The starting design is an 82-residue helical minibinder that rests against a copper-binding protein from a Hyphomicrobiales bacterium.

Target sequence: MNRTNAFCAGMFFSVAALTLAAPAYAHHSHANVVEETIELSGTVKEFEWTNPHSWITLDVVNNETGAHQEWLLEARAPAQLLRRGWQRDSLKPGDVVSVTLRPLRSGGPGGLVRLITFPDGSKLQDEQRAPDR

Starting binder: QEDEDLDEEELDEFEEILSEFYQAAQEIEEESDEESSEERKEIMEEKKQQLKGMPNLDKMVRYLQKLAVNDPDMQFVLRLLQ

Here is the predicted structure of the unmutated complex.
């Protein structure tokens, strides 16, 4: 019946809550993702080649409803990506890709990138520990 | 046998510390507050010393320099370790 302290009714806007909690600490908290991976397909909206982590904004369409949802995906730092064959221009706005990722525990639209697959079958890896076989 | 035979685990550690060093350097350049800048300089120097203490530093730097063909900022940062 009443709202406690500055959160929106019925749609606990993740923007406000995440803004207060996320900026300084999310950068190192891989504990914020689950271990199992999921696969998404979408269109790259932005690729930020930056430290300490690079970022991919992916536009994902729900196949059943046609609704668009923006996903914010974390990748490794540029030095780590370079060794894995990435370059600053490996992803461009408009690229259609399939992404294997570890999703956020919160269920929000985000996670840690493990693999990018392009339509021609080429791949970019961002695995942290286990090499592929 | 190859001379560039670098340990994957050692490379992962190098790259992680390097990204922290790089981040500290960027934050100093963006921040004009002297007190905060001084704190970040301490972090940057700490990470630089960690990197310089690693075995095979020169090989790892040269290796990343070869990979960073389109990244002049990374080239500059790697030169700071030489």

Much of the interface gathers around the target's Arg83, on a short helix, which meets binder residues Leu11, Asp12 and Glu15 from helix 1 and Tyr63 and Leu67 from helix 3. The binder's Leu64 and Met74 cover the start of that target helix, while its Tyr22, Gln23 and Asp71 reach neighbouring target loops. Nothing here is measured in a laboratory: structures and outcomes alike are computed predictions. Each variant is made from, and compared with, the best design so far, called the reference.

How does L11I, replacing a helix 1 leucine that lies against the target's Arg83, alter recognition? Predicted recognition worsens, and the starting design remains the reference. The variant cannot be placed reliably on the target, so there are no contacts to explain the loss.

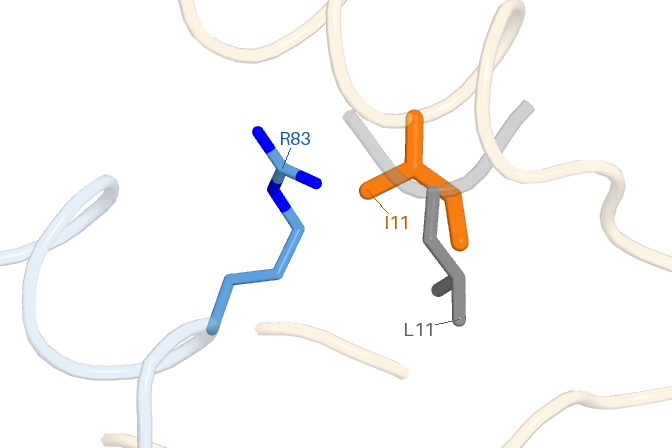
L11I beside target Arg83, with the old side chain gray, the new one orange and target residues blue. In every panel, a dashed line is a polar contact in that particular model; some don't hold up in repeat predictions, and the text doesn't count them.

Could L64Y, at a helix 3 position touching the target's Ala79, weaken the interaction? Unlikely; it is predicted to strengthen it greatly, and this variant becomes the reference. Tyr64 reaches both Ala79 and Arg83 of the target, and the binder's Ala68 now meets target Leu82. The larger ring probably covers the target helix more fully.

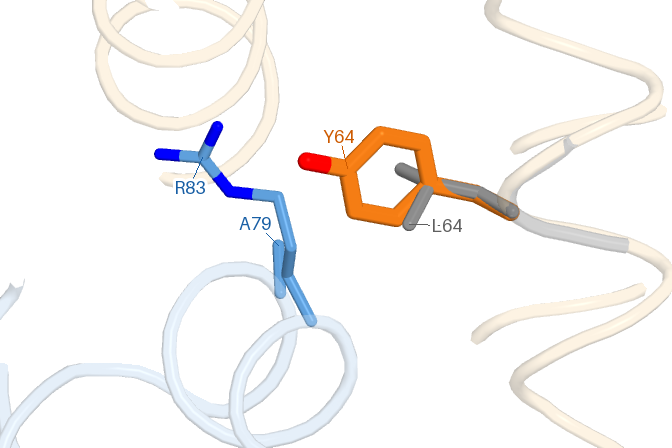
L64Y with target Ala79 and Arg83, the old binder laid onto the new pose.

Can the D12S variant, which replaces a helix 1 aspartate salt-bridged to target Arg83, out-bind the reference? No, it is predicted to fall short. Ser12 only grazes Arg83, and the binder's Tyr64 loses its contact with that arginine. A negative charge here may help hold the positive side chain in place.

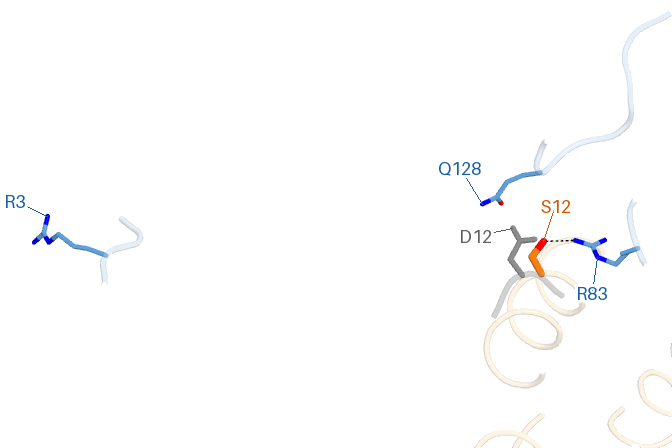
D12S with target Arg3, Arg83 and Gln128.

With Tyr64 now in the binder, how does L11I, again replacing the leucine against target Arg83, alter recognition? Modelled recognition worsens sharply. Ile11 still touches Arg83, but the binder shifts. It gains contacts with target Asn51, Pro52 and Gln80, while its Gln23 leaves Asn51, its Ala68 leaves Leu82 and its Leu67 loses a backbone hydrogen bond to Gln87. Isoleucine branches next to the backbone, which may suit this helical site poorly.

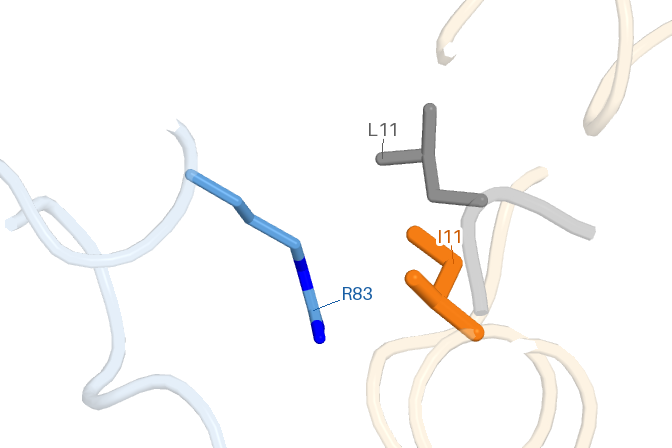
L11I in the Tyr64 binder, with target Arg83.

Could D71R, replacing a loop aspartate hydrogen-bonded to the target's Trp49, weaken the interaction? Yes, the predicted weakening is large, and no dependable bound arrangement emerges. Arginine cannot accept a hydrogen bond as aspartate does, and its positive charge may be repelled by target Arg88.

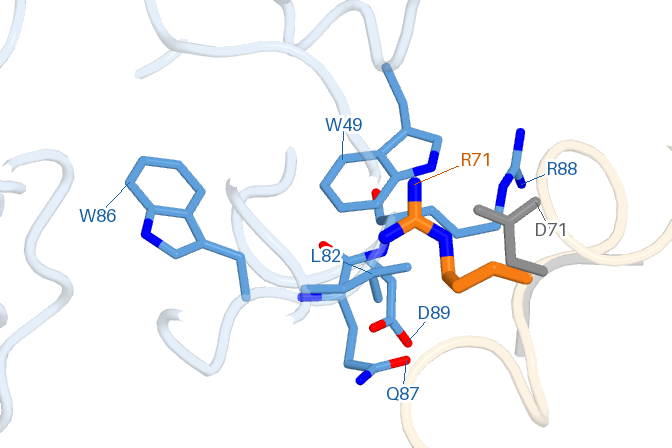
D71R laid onto the earlier pose, among target Trp49, Leu82, Trp86, Gln87, Arg88 and Asp89.

The binder's Gln23, in helix 1, rests on target Asn51 and Pro52; can the Q23E variant out-bind the reference? No, its computed binding falls short. Glu23 keeps Pro52 and forms a hydrogen bond to target His53, but the binder sits differently. The added charge may favour a placement that serves the rest of the interface less well.

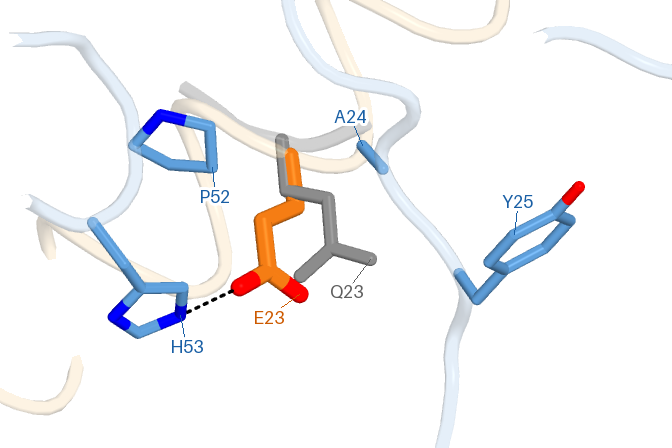
Q23E with target Ala24, Tyr25, Pro52 and His53, the old binder laid onto the new pose.

In binder helix 1, Leu11 touches target Arg83 and Glu16 has no steady partner; how do L11M and E16L together alter recognition? It is predicted to worsen. Met11 stays against Arg83, Leu16 just brushes target Gln80, and the binder's Ala68 loses target Leu82. Neither replacement is tested alone, so the cost cannot be assigned to either.

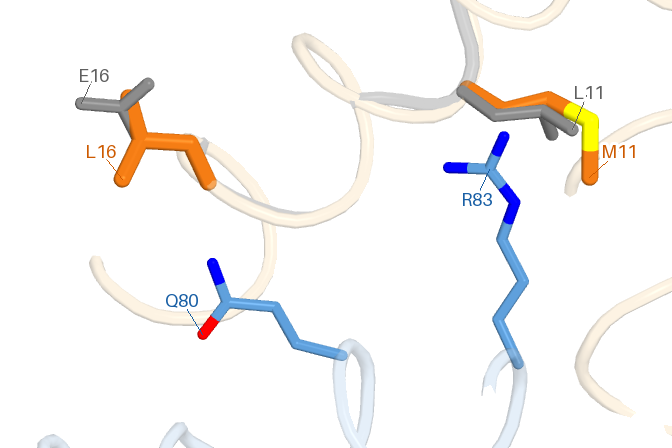
L11M and E16L with target Gln80 and Arg83.

Leu67, in binder helix 3, lies against target Leu82 and Arg83 and makes a backbone hydrogen bond to Gln87; could L67I weaken the interaction? Yes, it is expected to weaken it severely. Ile67 touches target Ala79, Leu82 and Arg83, but the hydrogen bond disappears and the binder's Met74 leaves target Pro78. The two side chains are equal in size, so shape probably matters here.

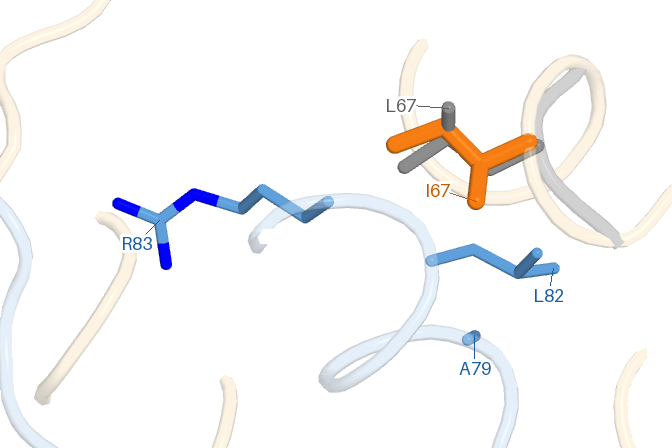
L67I with target Ala79, Leu82 and Arg83.

Can the Y64R variant, which replaces the helix 3 ring lying on target Ala79 and Arg83, out-bind the reference? No, it falls far short in the prediction, and its position on the target is uncertain. A plausible reason is that it trades a broad aromatic surface for a flexible positive side chain beside another arginine.

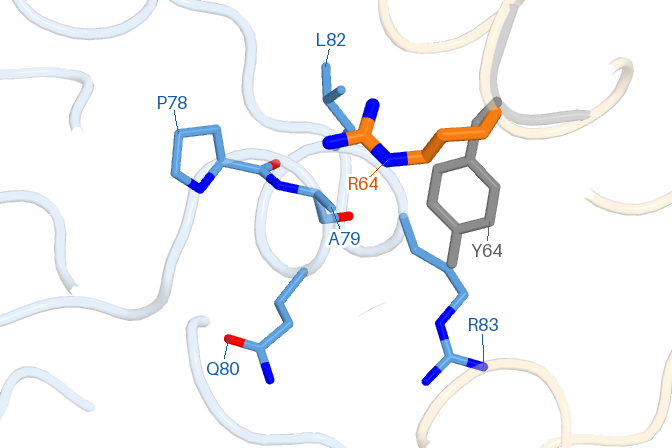
Y64R laid onto the earlier pose, with target Pro78, Ala79, Gln80, Leu82 and Arg83.

Glu15, in binder helix 1, touches target Ala79, Gln80 and Arg83 and forms a salt bridge with the last, while the binder's Tyr64 covers Ala79 and Arg83. How do E15H and Y64F together alter recognition? Computed recognition becomes much worse, with no trustworthy pose to inspect. Losing the salt bridge could be responsible, but the tyrosine hydroxyl goes too, and their effects cannot be separated.

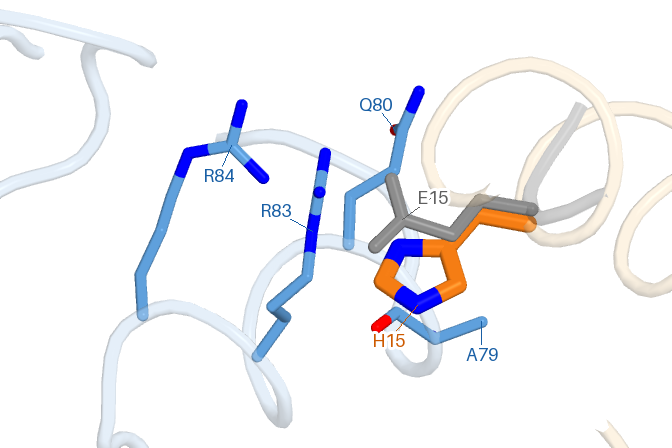
E15H laid onto the earlier pose, with target Ala79, Gln80, Arg83 and Arg84.

Could S19A, replacing a helix 1 serine that only skims target Asn51, Ala77 and Ala79, weaken the interaction? Unlikely; it is predicted to strengthen it, and S19A joins L64Y in the reference. Ala19 settles against Asn51 as the binder shifts, although binder Gln23 loosens from Asn51 and binder Tyr64 from target Arg83. Alanine favours helices and has no hydroxyl to bury, either of which might explain the gain.

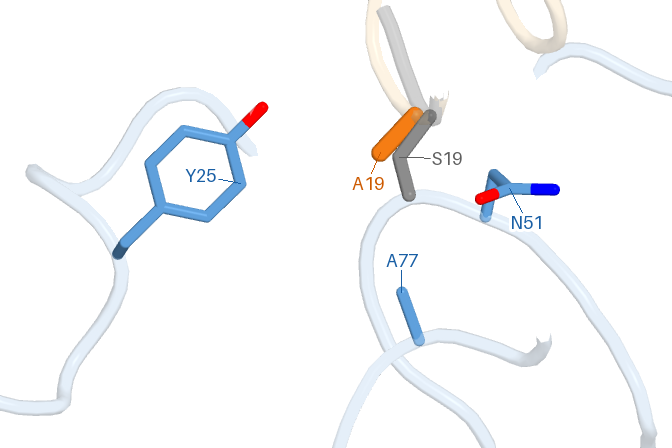
S19A with target Tyr25, Asn51 and Ala77.

Can a variant with Q1P and E31S, at two loop positions without steady target contacts, out-bind the reference? No, the prediction is a tie, and neither is kept. The pose shifts, but neither new residue engages the target, which probably explains the indifference.

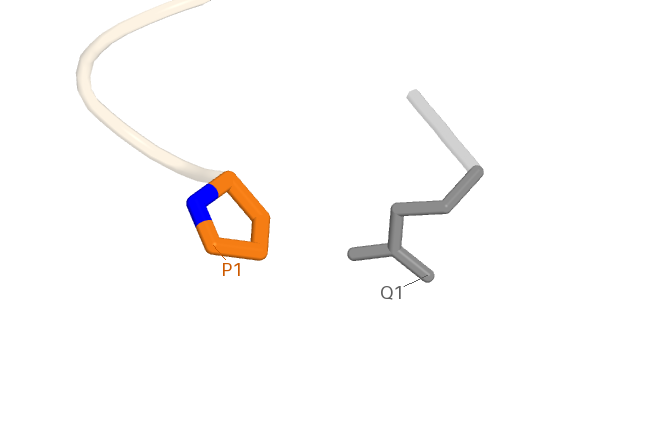
Q1P, with no target residue near enough to draw.

In binder helix 1, Tyr22 rests on target Asn51 and Gln23 now only brushes Asn51 and Pro52; how do Y22V and Q23H together alter recognition? Predicted recognition improves, and both enter the reference. In a shifted pose, Val22 keeps Asn51 while His23 lies against both Asn51 and Pro52. A smaller side chain next to a flat ring may fit this target loop better, though the credit belongs to the pair.

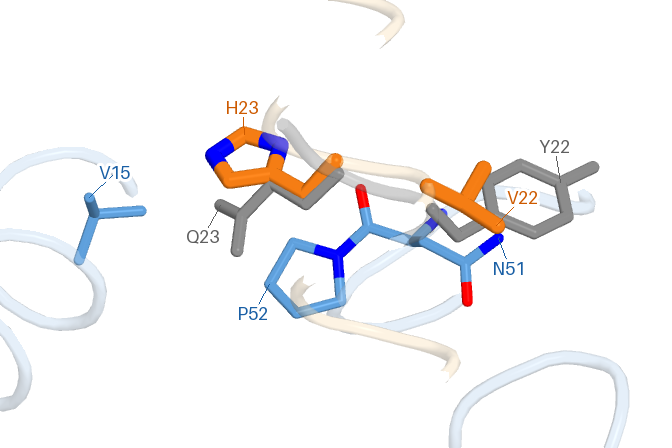
Y22V and Q23H with target Val15, Asn51 and Pro52.

The binder's Asp3 lies in a loop with no steady partner, while its Asp12 now pairs with target Arg83 and hydrogen-bonds to target Gln128. Could D3E with D12E weaken the interaction? Unlikely; it is expected to stay similar, and the reference stands. Glu12 keeps the Gln128 bond but loses the salt bridge. Given the earlier result with serine, nearby negative charge may matter more than that exact pairing.

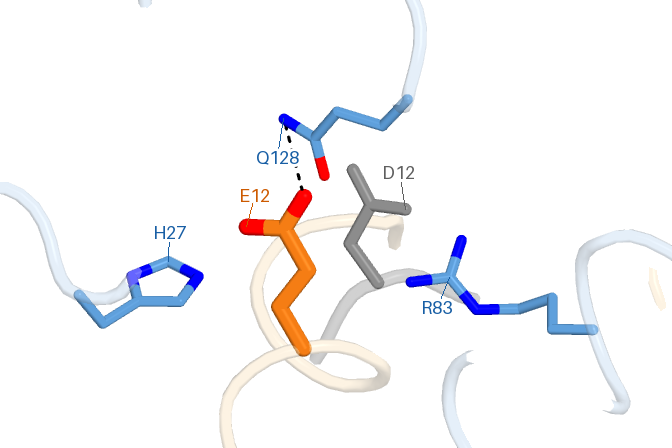
D12E with target His27, Arg83 and Gln128.

Can the E2S variant, changing a loop glutamate with no lasting target contact, out-bind the reference? No, the two tie in predicted binding, and the reference stays. Ser2 finds no partner either, so this position probably contributes little.

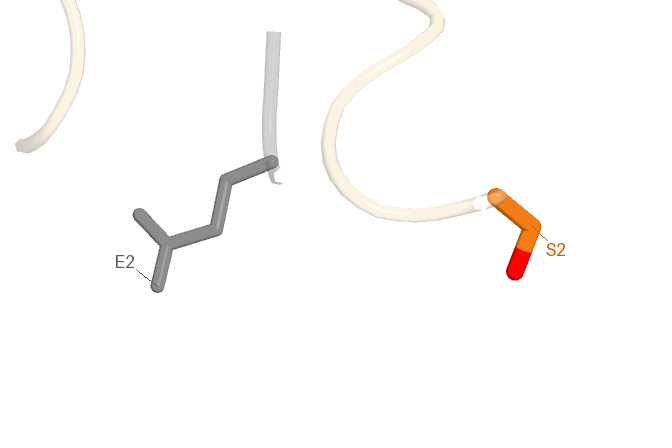
E2S, with no target residue within drawing range.

Met74, in binder helix 4, covers target Pro78, Ala79 and Leu82, and binder Asp12 holds target Arg83 and Gln128. How do D12E and M74I together alter recognition? Modelled recognition is essentially unchanged, and neither is carried forward. Glu12 only grazes target Arg83 and Arg84, and Ile74 keeps just Ala79. As the binder shifts, its Glu15 gains packing against Arg83, but its Leu67 loses the bond to target Gln87 and its Asp73 a salt bridge to target Arg88. The contacts do not readily explain the tie.

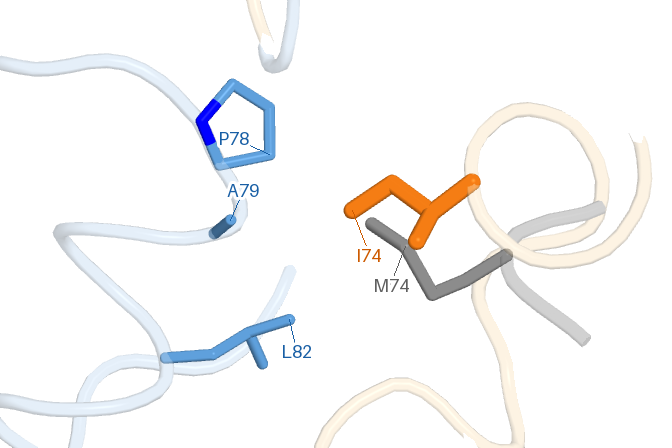
M74I with target Pro78, Ala79 and Leu82.

Could D3E alone, at a loop position that does not steadily touch the target, weaken the interaction? Unlikely; predicted binding stays similar, and the reference is retained. Glu3 also has no steady partner, and a new salt bridge between binder Asp12 and target Arg129 brings no evident benefit.

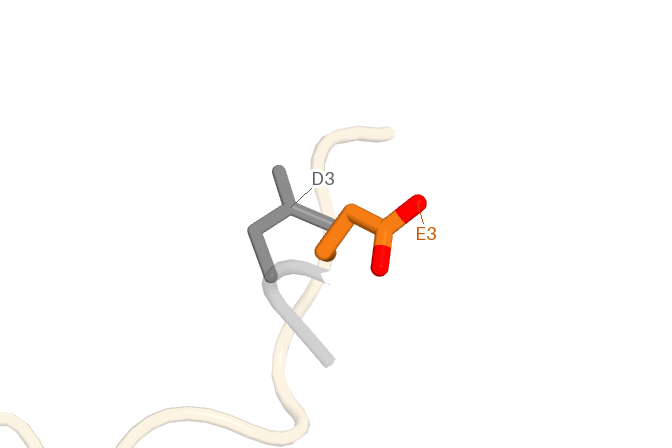
D3E, with no target residue close enough to show.

The best design overall carries S19A, Y22V, Q23H and L64Y. It is predicted to bind far better than the start, and its interface is modelled with confidence.

Final binder: QEDEDLDEEELDEFEEILAEFVHAAQEIEEESDEESSEERKEIMEEKKQQLKGMPNLDKMVRYYQKLAVNDPDMQFVLRLLQ

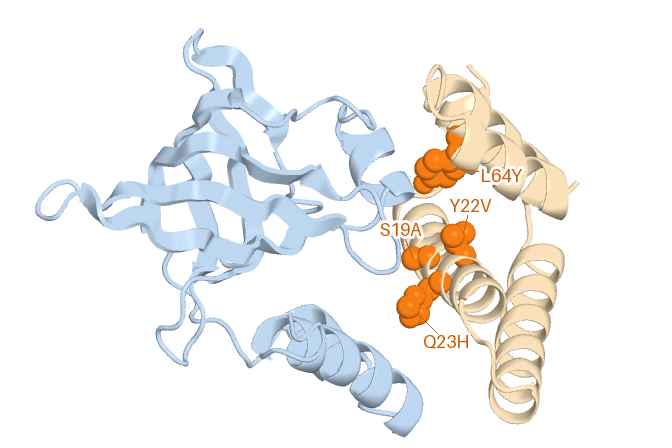
The final complex, with the target pale blue, the binder pale orange and side chains that differ from the start as orange spheres.

The predictions favour a binder that surrounds the target's Arg83 with both negative charge and packing surface: acids at binder positions 12 and 15, with Leu11, Tyr63 and Leu67 alongside. Tyrosine does best of the side chains tried at binder position 64, over target Ala79. The binder's Ala68 and Met74 extend the nonpolar cover, though isoleucine at 74 is tolerated together with D12E.

At the target's loops, they favour binder Asp71 facing Trp49 and Arg88, with binder Asp73 also pairing with that arginine. Against target Asn51 and Pro52, they favour a small Ala19 and the Val22 and His23 pair on the binder. The binder changes to avoid are arginine at 64 or 71, isoleucine at 11 or 67, serine at 12 and glutamate at 23, along with the combinations E15H with Y64F and L11M with E16L. The replacements tried in binder loops away from the interface make little predicted difference.